The chemical problem at this site is one of mixed surfaces: exposed aliphatic and aromatic side chains, many on loops, lie among glutamates and arginines, so a binder must cover greasy patches while accommodating the charges beside them. The target is the [ribosomal protein bS18]-alanine N-acetyltransferase from Peptoniphilaceae, possibly just one domain of it.

Target sequence: MNIEKKSFRKAKTEDLDRIMEIEEASFDTPWSREALKMEIERDLISEVYVVEVPDEDGNGKVVGFLNFVKLFGEVHINNVAIDEDYRNLGIGSFLLSNVLKELGNNGFGNWDITLEVRHDNFPAINLYKKFGFVEEGMRKDYYKIGSHAIIMWKR

The starting design is a 94-residue minibinder that presents its first and third helices to the site.

Starting sequence: MDEFEELFEEIVEAFENYLEEAEKLAEFVAGFTDDEDFKEEMREAMEELGEDLEGIKELLEEEEIDEEEGKEYIREFWFEFKYARRIALKALRR

Predicted complex (target, then binder):
Amino acid sequence: MNIEKKSFRKAKTEDLDRIMEIEEASFDTPWSREALKMEIERDLISEVYVVEVPDEDGNGKVVGFLNFVKLFGEVHINNVAIDEDYRNLGIGSFLLSNVLKELGNNGFGNWDITLEVRHDNFPAINLYKKFGFVEEGMRKDYYKIGSHAIIMWKR
Amino acid sequence: MDEFEELFEEIVEAFENYLEEAEKLAEFVAGFTDDEDFKEEMREAMEELGEDLEGIKELLEEEEIDEEEGKEYIREFWFEFKYARRIALKALRR
Repeated sequence: MNIEKKSFRKAKTEDLDRIMEIEEASFDTPWSREALKMEIERDLISEVYVVEVPDEDGNGKVVGFLNFVKLFGEVHINNVAIDEDYRNLGIGSFLLSNVLKELGNNGFGNWDITLEVRHDNFPAINLYKKFGFVEEGMRKDYYKIGSHAIIMWKR
Repeated sequence: MDEFEELFEEIVEAFENYLEEAEKLAEFVAGFTDDEDFKEEMREAMEELGEDLEGIKELLEEEEIDEEEGKEYIREFWFEFKYARRIALKALRR
């Protein structure tokens, strides 16, 4: 499996086509291409990271990404998405682990981290709990009627 | 102390850019759909975003900035911005 050669790096504008493919396949209400482009290119509070694996030709293929913003003592994770063909192969854990390491290396290790996750997305919730996130609240009907966001924090 | 105020100023600058994006989304919704529920939801979201950003700016003008009040405005702005984006996308999916 090519996943043994996976790598972690900051996103580039050239990744946008692949990031959009993953975003659109992963969410009912995906962020627009322009919004994600702005998150990649802005130099203020936003960061986007990707995981690559070699494809059949040995070229790097983006198979997952994570976007967060840095908000005054808090890191807010906006998106975590893995290509559906690469799910359940440890890529989500690899991505999140490396983002946490990057935050620590850049002086944000003491900042609280938060995210929203669909209440019935148990695989994602279990992954976040493994990394020390705790459920602390809920926003009712956040995604649509009957579809709630669980608010999780890593303190 | 000045580092603290600098962080707020960077966030205001970023949020002004995000507000500009939300204004484009609001124009898109108004032009794309006749569904008054989506238009009203977007209008309310835009009002909340404006109020939250103004709250942060007012705090920056105070002699001593209340950190917890600032965090609350920042947190609410960010949640409302993400919600505004979802409204626009729901309108598109009809």

Every structure and every effect on binding here is computed, not measured. Each mutant is compared with the baseline, the best design up to that point.

The first mutant combines Trp78His and Arg93Tyr, and is predicted to bind far more loosely. In the baseline, the binder's Trp78 lies against the target's strand residues Val69, Leu71 and His76 and hydrogen-bonds to Asn78, while the binder's Arg93 reaches the backbone of target Asp28. The mutant cannot be placed reliably. Losing the broad indole is a plausible cause, but the pair does not separate the two effects, and neither is kept.

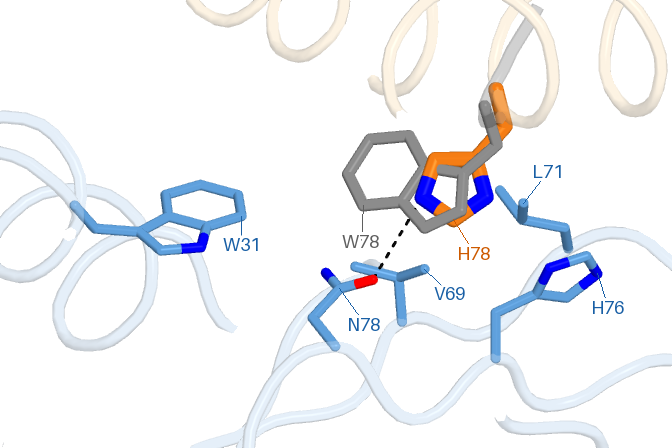
Trp78His beside target Val69, Leu71, His76 and Asn78, with the old side chain gray, the new one orange and target residues blue. Throughout, dashed lines are the polar contacts of just the one model drawn; the text follows the consensus of the predictions, so the two can differ.

Once Leu7Gln is introduced, the binder is expected to hold the target more tightly. This first-helix position rests against the target's Phe72 both before and after, so the contacts do not explain the gain. Glutamine may suit a partly exposed spot, offering methylenes to the ring and an amide to water. Gln7 joins the baseline.

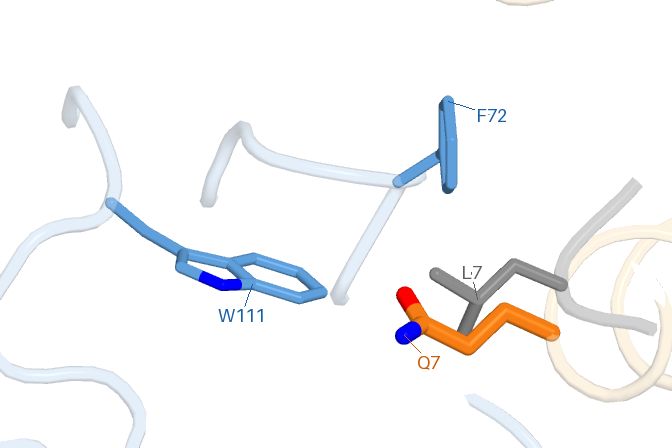
Leu7Gln near target Phe72 and Trp111.

With Phe8Arg and Glu67Asp, the modelled complex seems much more loosely bound. Both original side chains touch target Phe72, whereas Arg8 finds no lasting partner and the shorter Asp67 only grazes the ring. Binder residues 4, 7 and 11 also leave Phe72, with 7 and 11 now meeting target Leu44. The pocket around the ring appears to come apart, and the baseline stands.

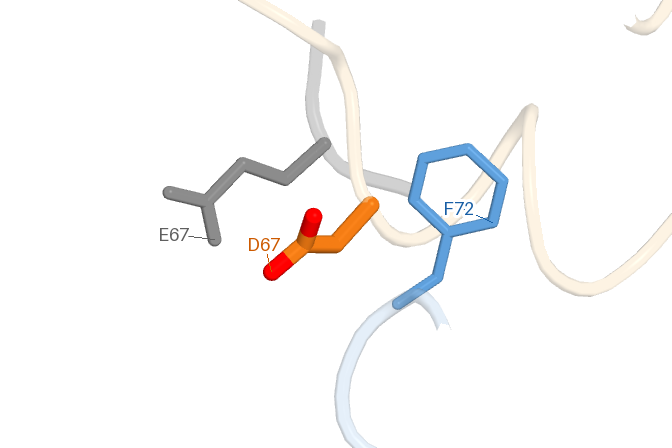
Glu67Asp near target Phe72.

For Phe79Tyr, the computed effect on binding is essentially nil. Either ring, projecting from the third helix, lies against target Arg139, and the added hydroxyl gains no hydrogen bond. The binder's Arg75 loses its packing against target Glu74, at no evident cost. Phe79 stays.

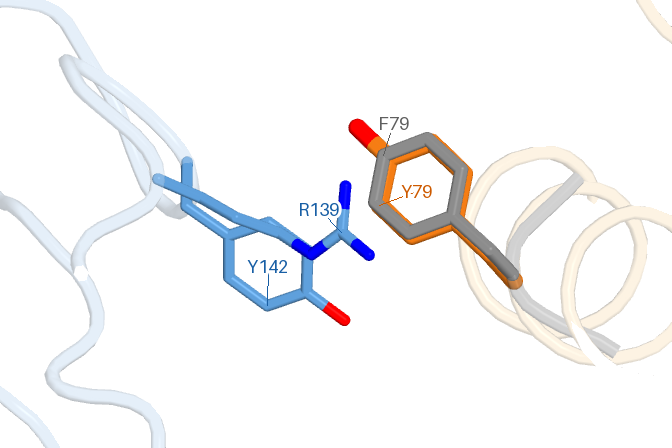
Phe79Tyr beside target Arg139 and Tyr142.

Following Ala14Ser, predicted binding is weaker. The alanine, on the first helix, touches the target's Leu44 and Ile45, but serine keeps only Ile45, and the binder's Tyr18 shifts its packing from target Glu39 to Met38. A hydroxyl is probably poor company for two aliphatic side chains, and the alanine is retained.

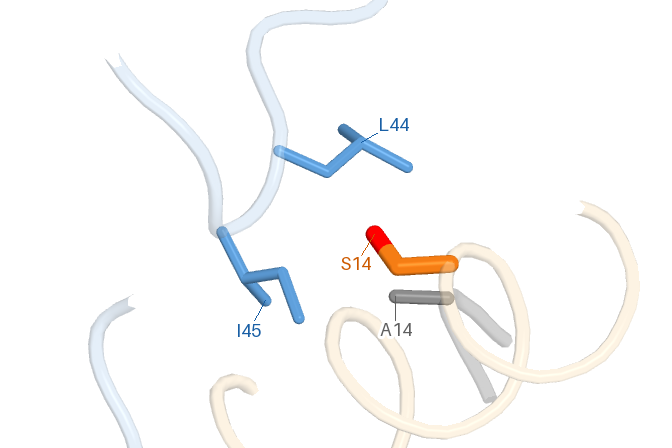
Ala14Ser beside target Leu44 and Ile45.

As for Phe28Glu with Lys71Arg, the prediction is tighter binding. Binder position 28 makes no persistent contact with the target in either form. On the third helix, Arg71 keeps the lysine's packing on target Phe72 and adds a hydrogen bond to that residue's backbone, which suits a guanidinium group. That is the visible change, although an indirect contribution from Glu28 cannot be excluded. Both go forward.

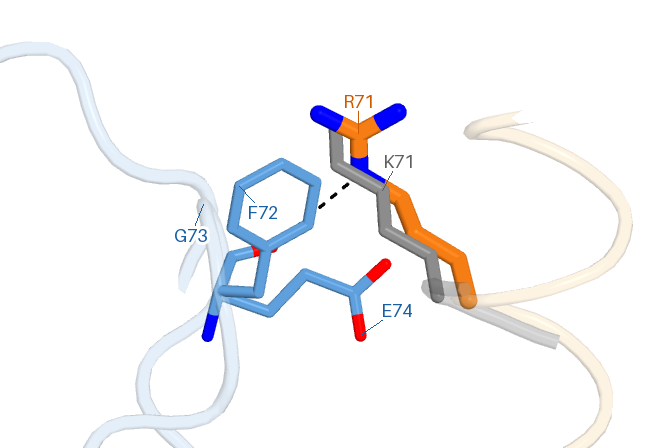
Lys71Arg beside target Phe72, Gly73 and Glu74.

When Trp78Gln is made, the binder is predicted to bind far more loosely, and the mutation is dropped. Glutamine preserves the hydrogen bond to target Asn78 and still touches Leu71, but gives up packing on Val69, His76 and Asn78; the binder's Arg85 also leaves target Ala35. Since the hydrogen bond survives, the tryptophan's value probably lies in its broad, flat surface, which would fit the earlier histidine result too.

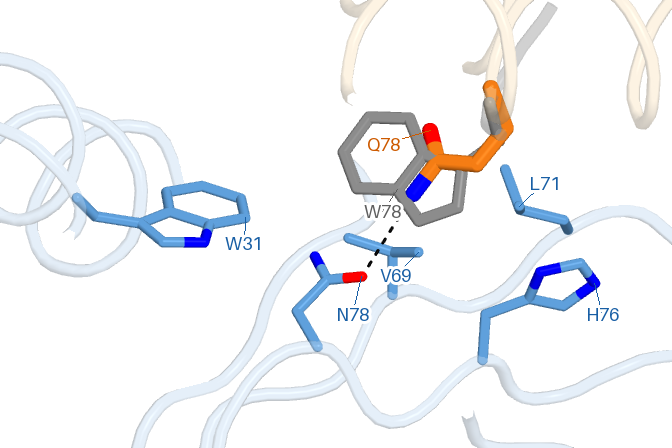
Trp78Gln among target Val69, Leu71, His76 and Asn78.

With Glu67Gly and Leu89Tyr, the computed complex seems more tightly bound. Leu89, late in the third helix, only brushes the target loop from Thr29 to Ser32, whereas tyrosine settles onto Thr29 and Pro30, and aromatic rings often pair well with proline. Gly67 all but loses contact with target Phe72. Elsewhere, the binder's Arg71 gains a salt bridge to target Glu74, and its Asn17 a backbone hydrogen bond with target Arg42. The credit cannot be divided, and both mutations enter the baseline.

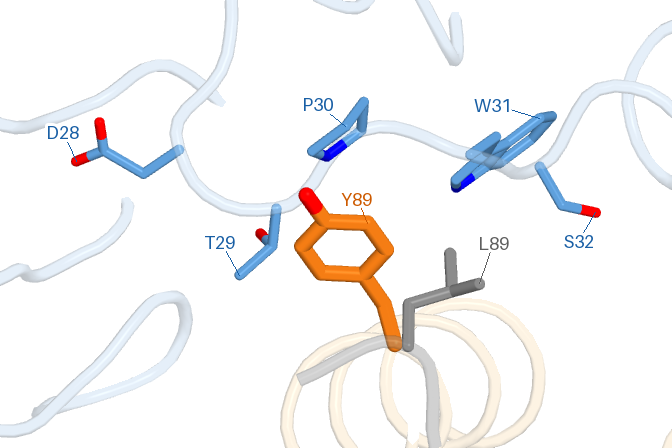
Leu89Tyr against the target loop from Asp28 to Ser32.

For Glu76Val with Arg93Gly, the predicted effect is unfavorable. Neither binder position holds a steady contact in this baseline or in the mutant, so direct contacts offer no explanation. The losses are on the first helix, where Glu10, Asn17 and Tyr18 lose their respective contacts with target Leu44, Arg42 and Ile45. Valine and glycine both favor helices less than the residues they replace, so the effect may act through the binder's fold. Neither is kept.

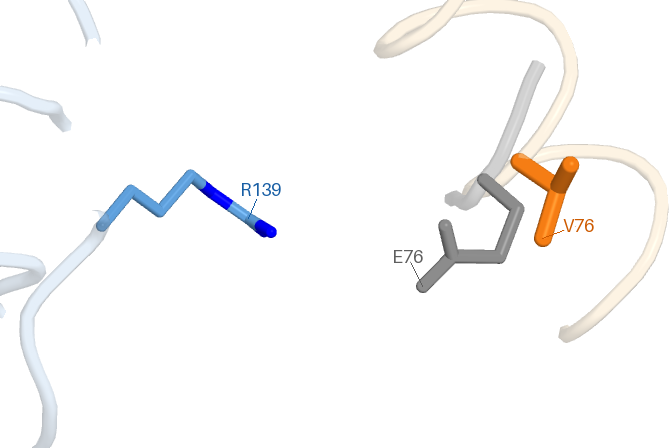
Glu76Val, with target Arg139 shown.

Following Lys82Asp and Tyr89His, modelled binding is much weaker. The binder's Lys82 lays its chain on target Trp31 and forms a salt bridge with Glu116. Aspartate, shorter and oppositely charged, does neither and hydrogen-bonds to target Tyr142 instead, while His89 keeps target Thr29 but loses Pro30. The binder shifts its pose and sheds first-helix contacts. Charge reversal is a likely culprit, though not isolated here, and the baseline is unchanged.

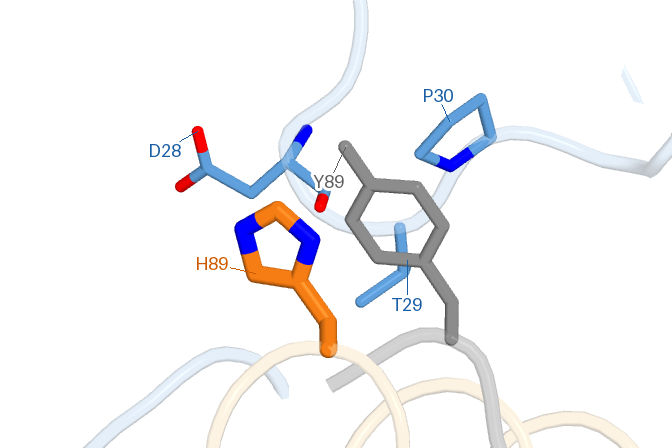
Tyr89His beside target Asp28, Thr29 and Pro30.

In the case of Arg71Lys with Phe79His, predicted binding is about the same as the baseline's. Lysine still rests on target Phe72 but forfeits the backbone hydrogen bond and the salt bridge to Glu74. His79 touches target Tyr142 as well as Arg139, and the binder's Arg86 trades packing on target Tyr143 for a hydrogen bond to Tyr142. Gains may offset losses, or the polar contacts of Arg71 may matter less than they appear to. The pair is not carried forward.

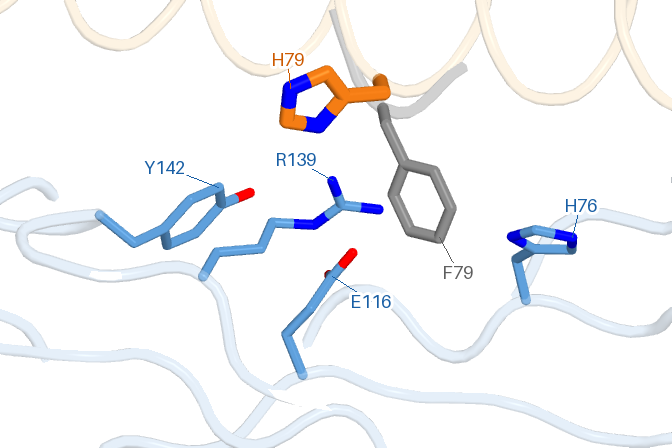
Phe79His near target His76, Glu116, Arg139 and Tyr142.

Once Glu10Ser and Arg75Glu are in place, the binder is expected to bind more loosely. Serine scarcely reaches the target's Leu44 and Ile45, which the glutamate packs against. On the third helix, Glu75 replaces a salt bridge to target Glu74 with a close approach of like charges. Either could hurt, and new hydrogen bonds from binder residues 86, 89 and 93 evidently do not compensate. Both mutations are discarded.

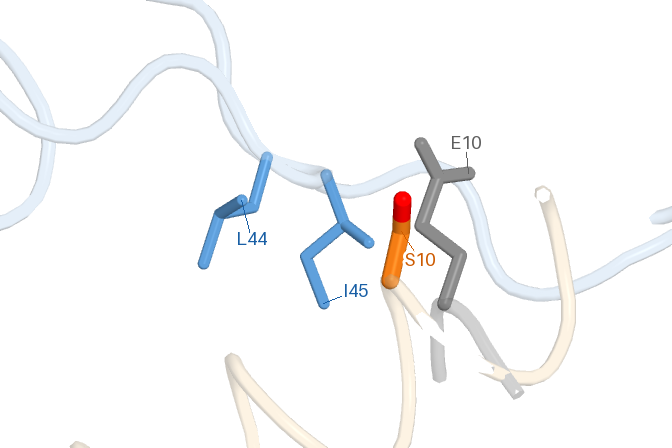
Glu10Ser beside target Leu44 and Ile45.

With Lys82His and Arg85Val, the complex is predicted to be far more loosely bound, and no dependable pose emerges. In the baseline both binder residues lean on target Trp31, with Lys82 paired to target Glu116 and Arg85 to Glu39. Arg85 also touches target Ala35, though it sits near the like charge of Arg42. Mostly neutral histidine and short valine presumably cannot replace this combination of reach and positive charge, so the original residues remain.

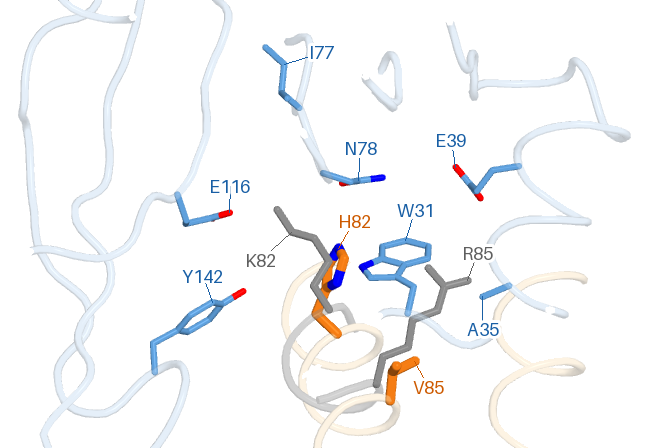
Lys82His and Arg85Val near target Trp31, Ala35, Glu39 and Glu116.

The computed effect of Glu21Val is roughly neutral. Valine preserves this first-helix position's contact with target Met38 but loses the salt bridge to Arg42. Other contacts rearrange, with the binder's Tyr18 gaining target Met38 and its Arg71 releasing target Glu74. The bridge to Arg42 therefore seems dispensable, but with nothing gained Glu21 stays.

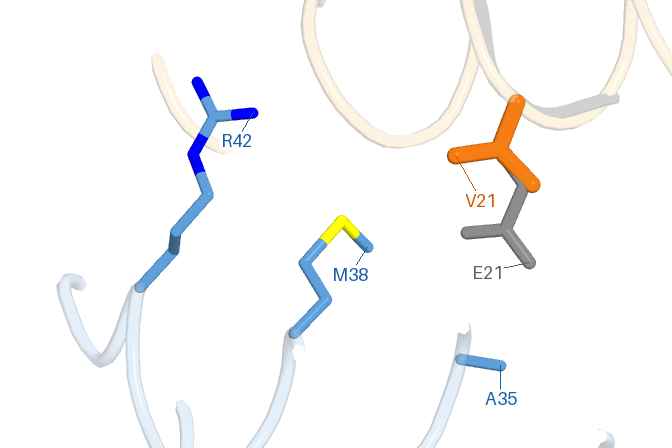
Glu21Val near target Ala35, Met38 and Arg42.

Following Glu10Val and Gly67Phe, predicted binding is stronger. Val10 offers target Leu44 a purely nonpolar partner, although it loses the glutamate's contact with Ile45. Phe67 packs against target Phe72, which glycine hardly reaches, and the binder's Ile11 regains contact with the same ring. Better hydrophobic cover is a reasonable explanation, with the share of each mutation unknown. Both join the baseline.

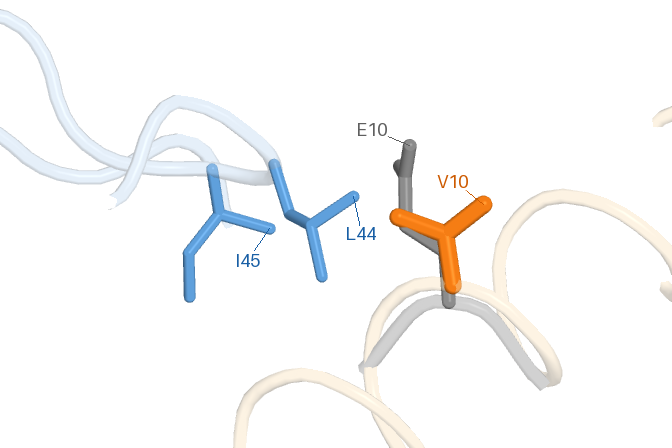
Glu10Val beside target Leu44 and Ile45.

Turning to Glu13Ile with Phe79Tyr, the model predicts binding much like the baseline's. Ile13, on the first helix, touches target Leu44 just as glutamate does. Tyr79 only skims Arg139 and nearby target residues, where phenylalanine packs on Arg139 and Tyr142, and binder residues 17, 18 and 21 lose contacts with target Arg42. These changes make little net difference, and neither mutation is kept.

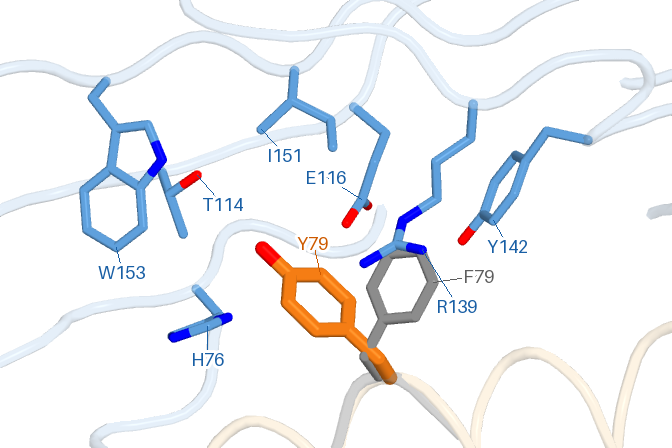
Phe79Tyr near target His76, Glu116, Arg139, Tyr142 and Trp153.

The best design overall is thus the Glu10Val and Gly67Phe mutant. Relative to the start it carries Leu7Gln, Glu10Val, Phe28Glu, Glu67Phe, Lys71Arg and Leu89Tyr. Its interface is modelled with confidence, and it is predicted to bind far better than the starting design.

Final sequence: MDEFEEQFEVIVEAFENYLEEAEKLAEEVAGFTDDEDFKEEMREAMEELGEDLEGIKELLEEEEIDFEEGREYIREFWFEFKYARRIAYKALRR

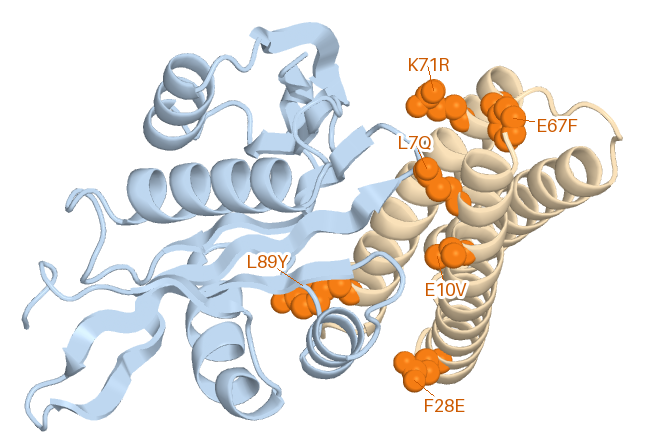
The final complex, with the target pale blue, the binder pale orange and side chains that differ from the start as orange spheres.

What the predictions favor against this target is nonpolar cover flanked by long, positively charged side chains. The clearest case is binder Trp78, spread over the target's Val69, Leu71 and His76 and hydrogen-bonded to Asn78. Target Phe72 is best enclosed by phenylalanines at binder positions 4, 8 and 67 together with Ile11, with glutamine preferred to leucine at 7. The target's Leu44 and Ile45 suit nonpolar partners such as Val10, Ala14 and Phe15, and its Thr29 and Pro30 suit Tyr89. The favored designs also keep binder Arg75, Lys82 and Arg85 opposite target Glu74, Glu116 and Glu39, respectively, though the evidence for these, and for positions 8, 10, 67 and 89, comes from paired mutations.

There appears to be latitude at binder positions 13, 21 and 79, and perhaps between arginine and lysine at 71. The predictions argue against shrinking Trp78, putting serine against the Leu44 and Ile45 patch, opening the pocket around Phe72, or replacing the basic side chains that face the target's glutamates with acidic or short ones.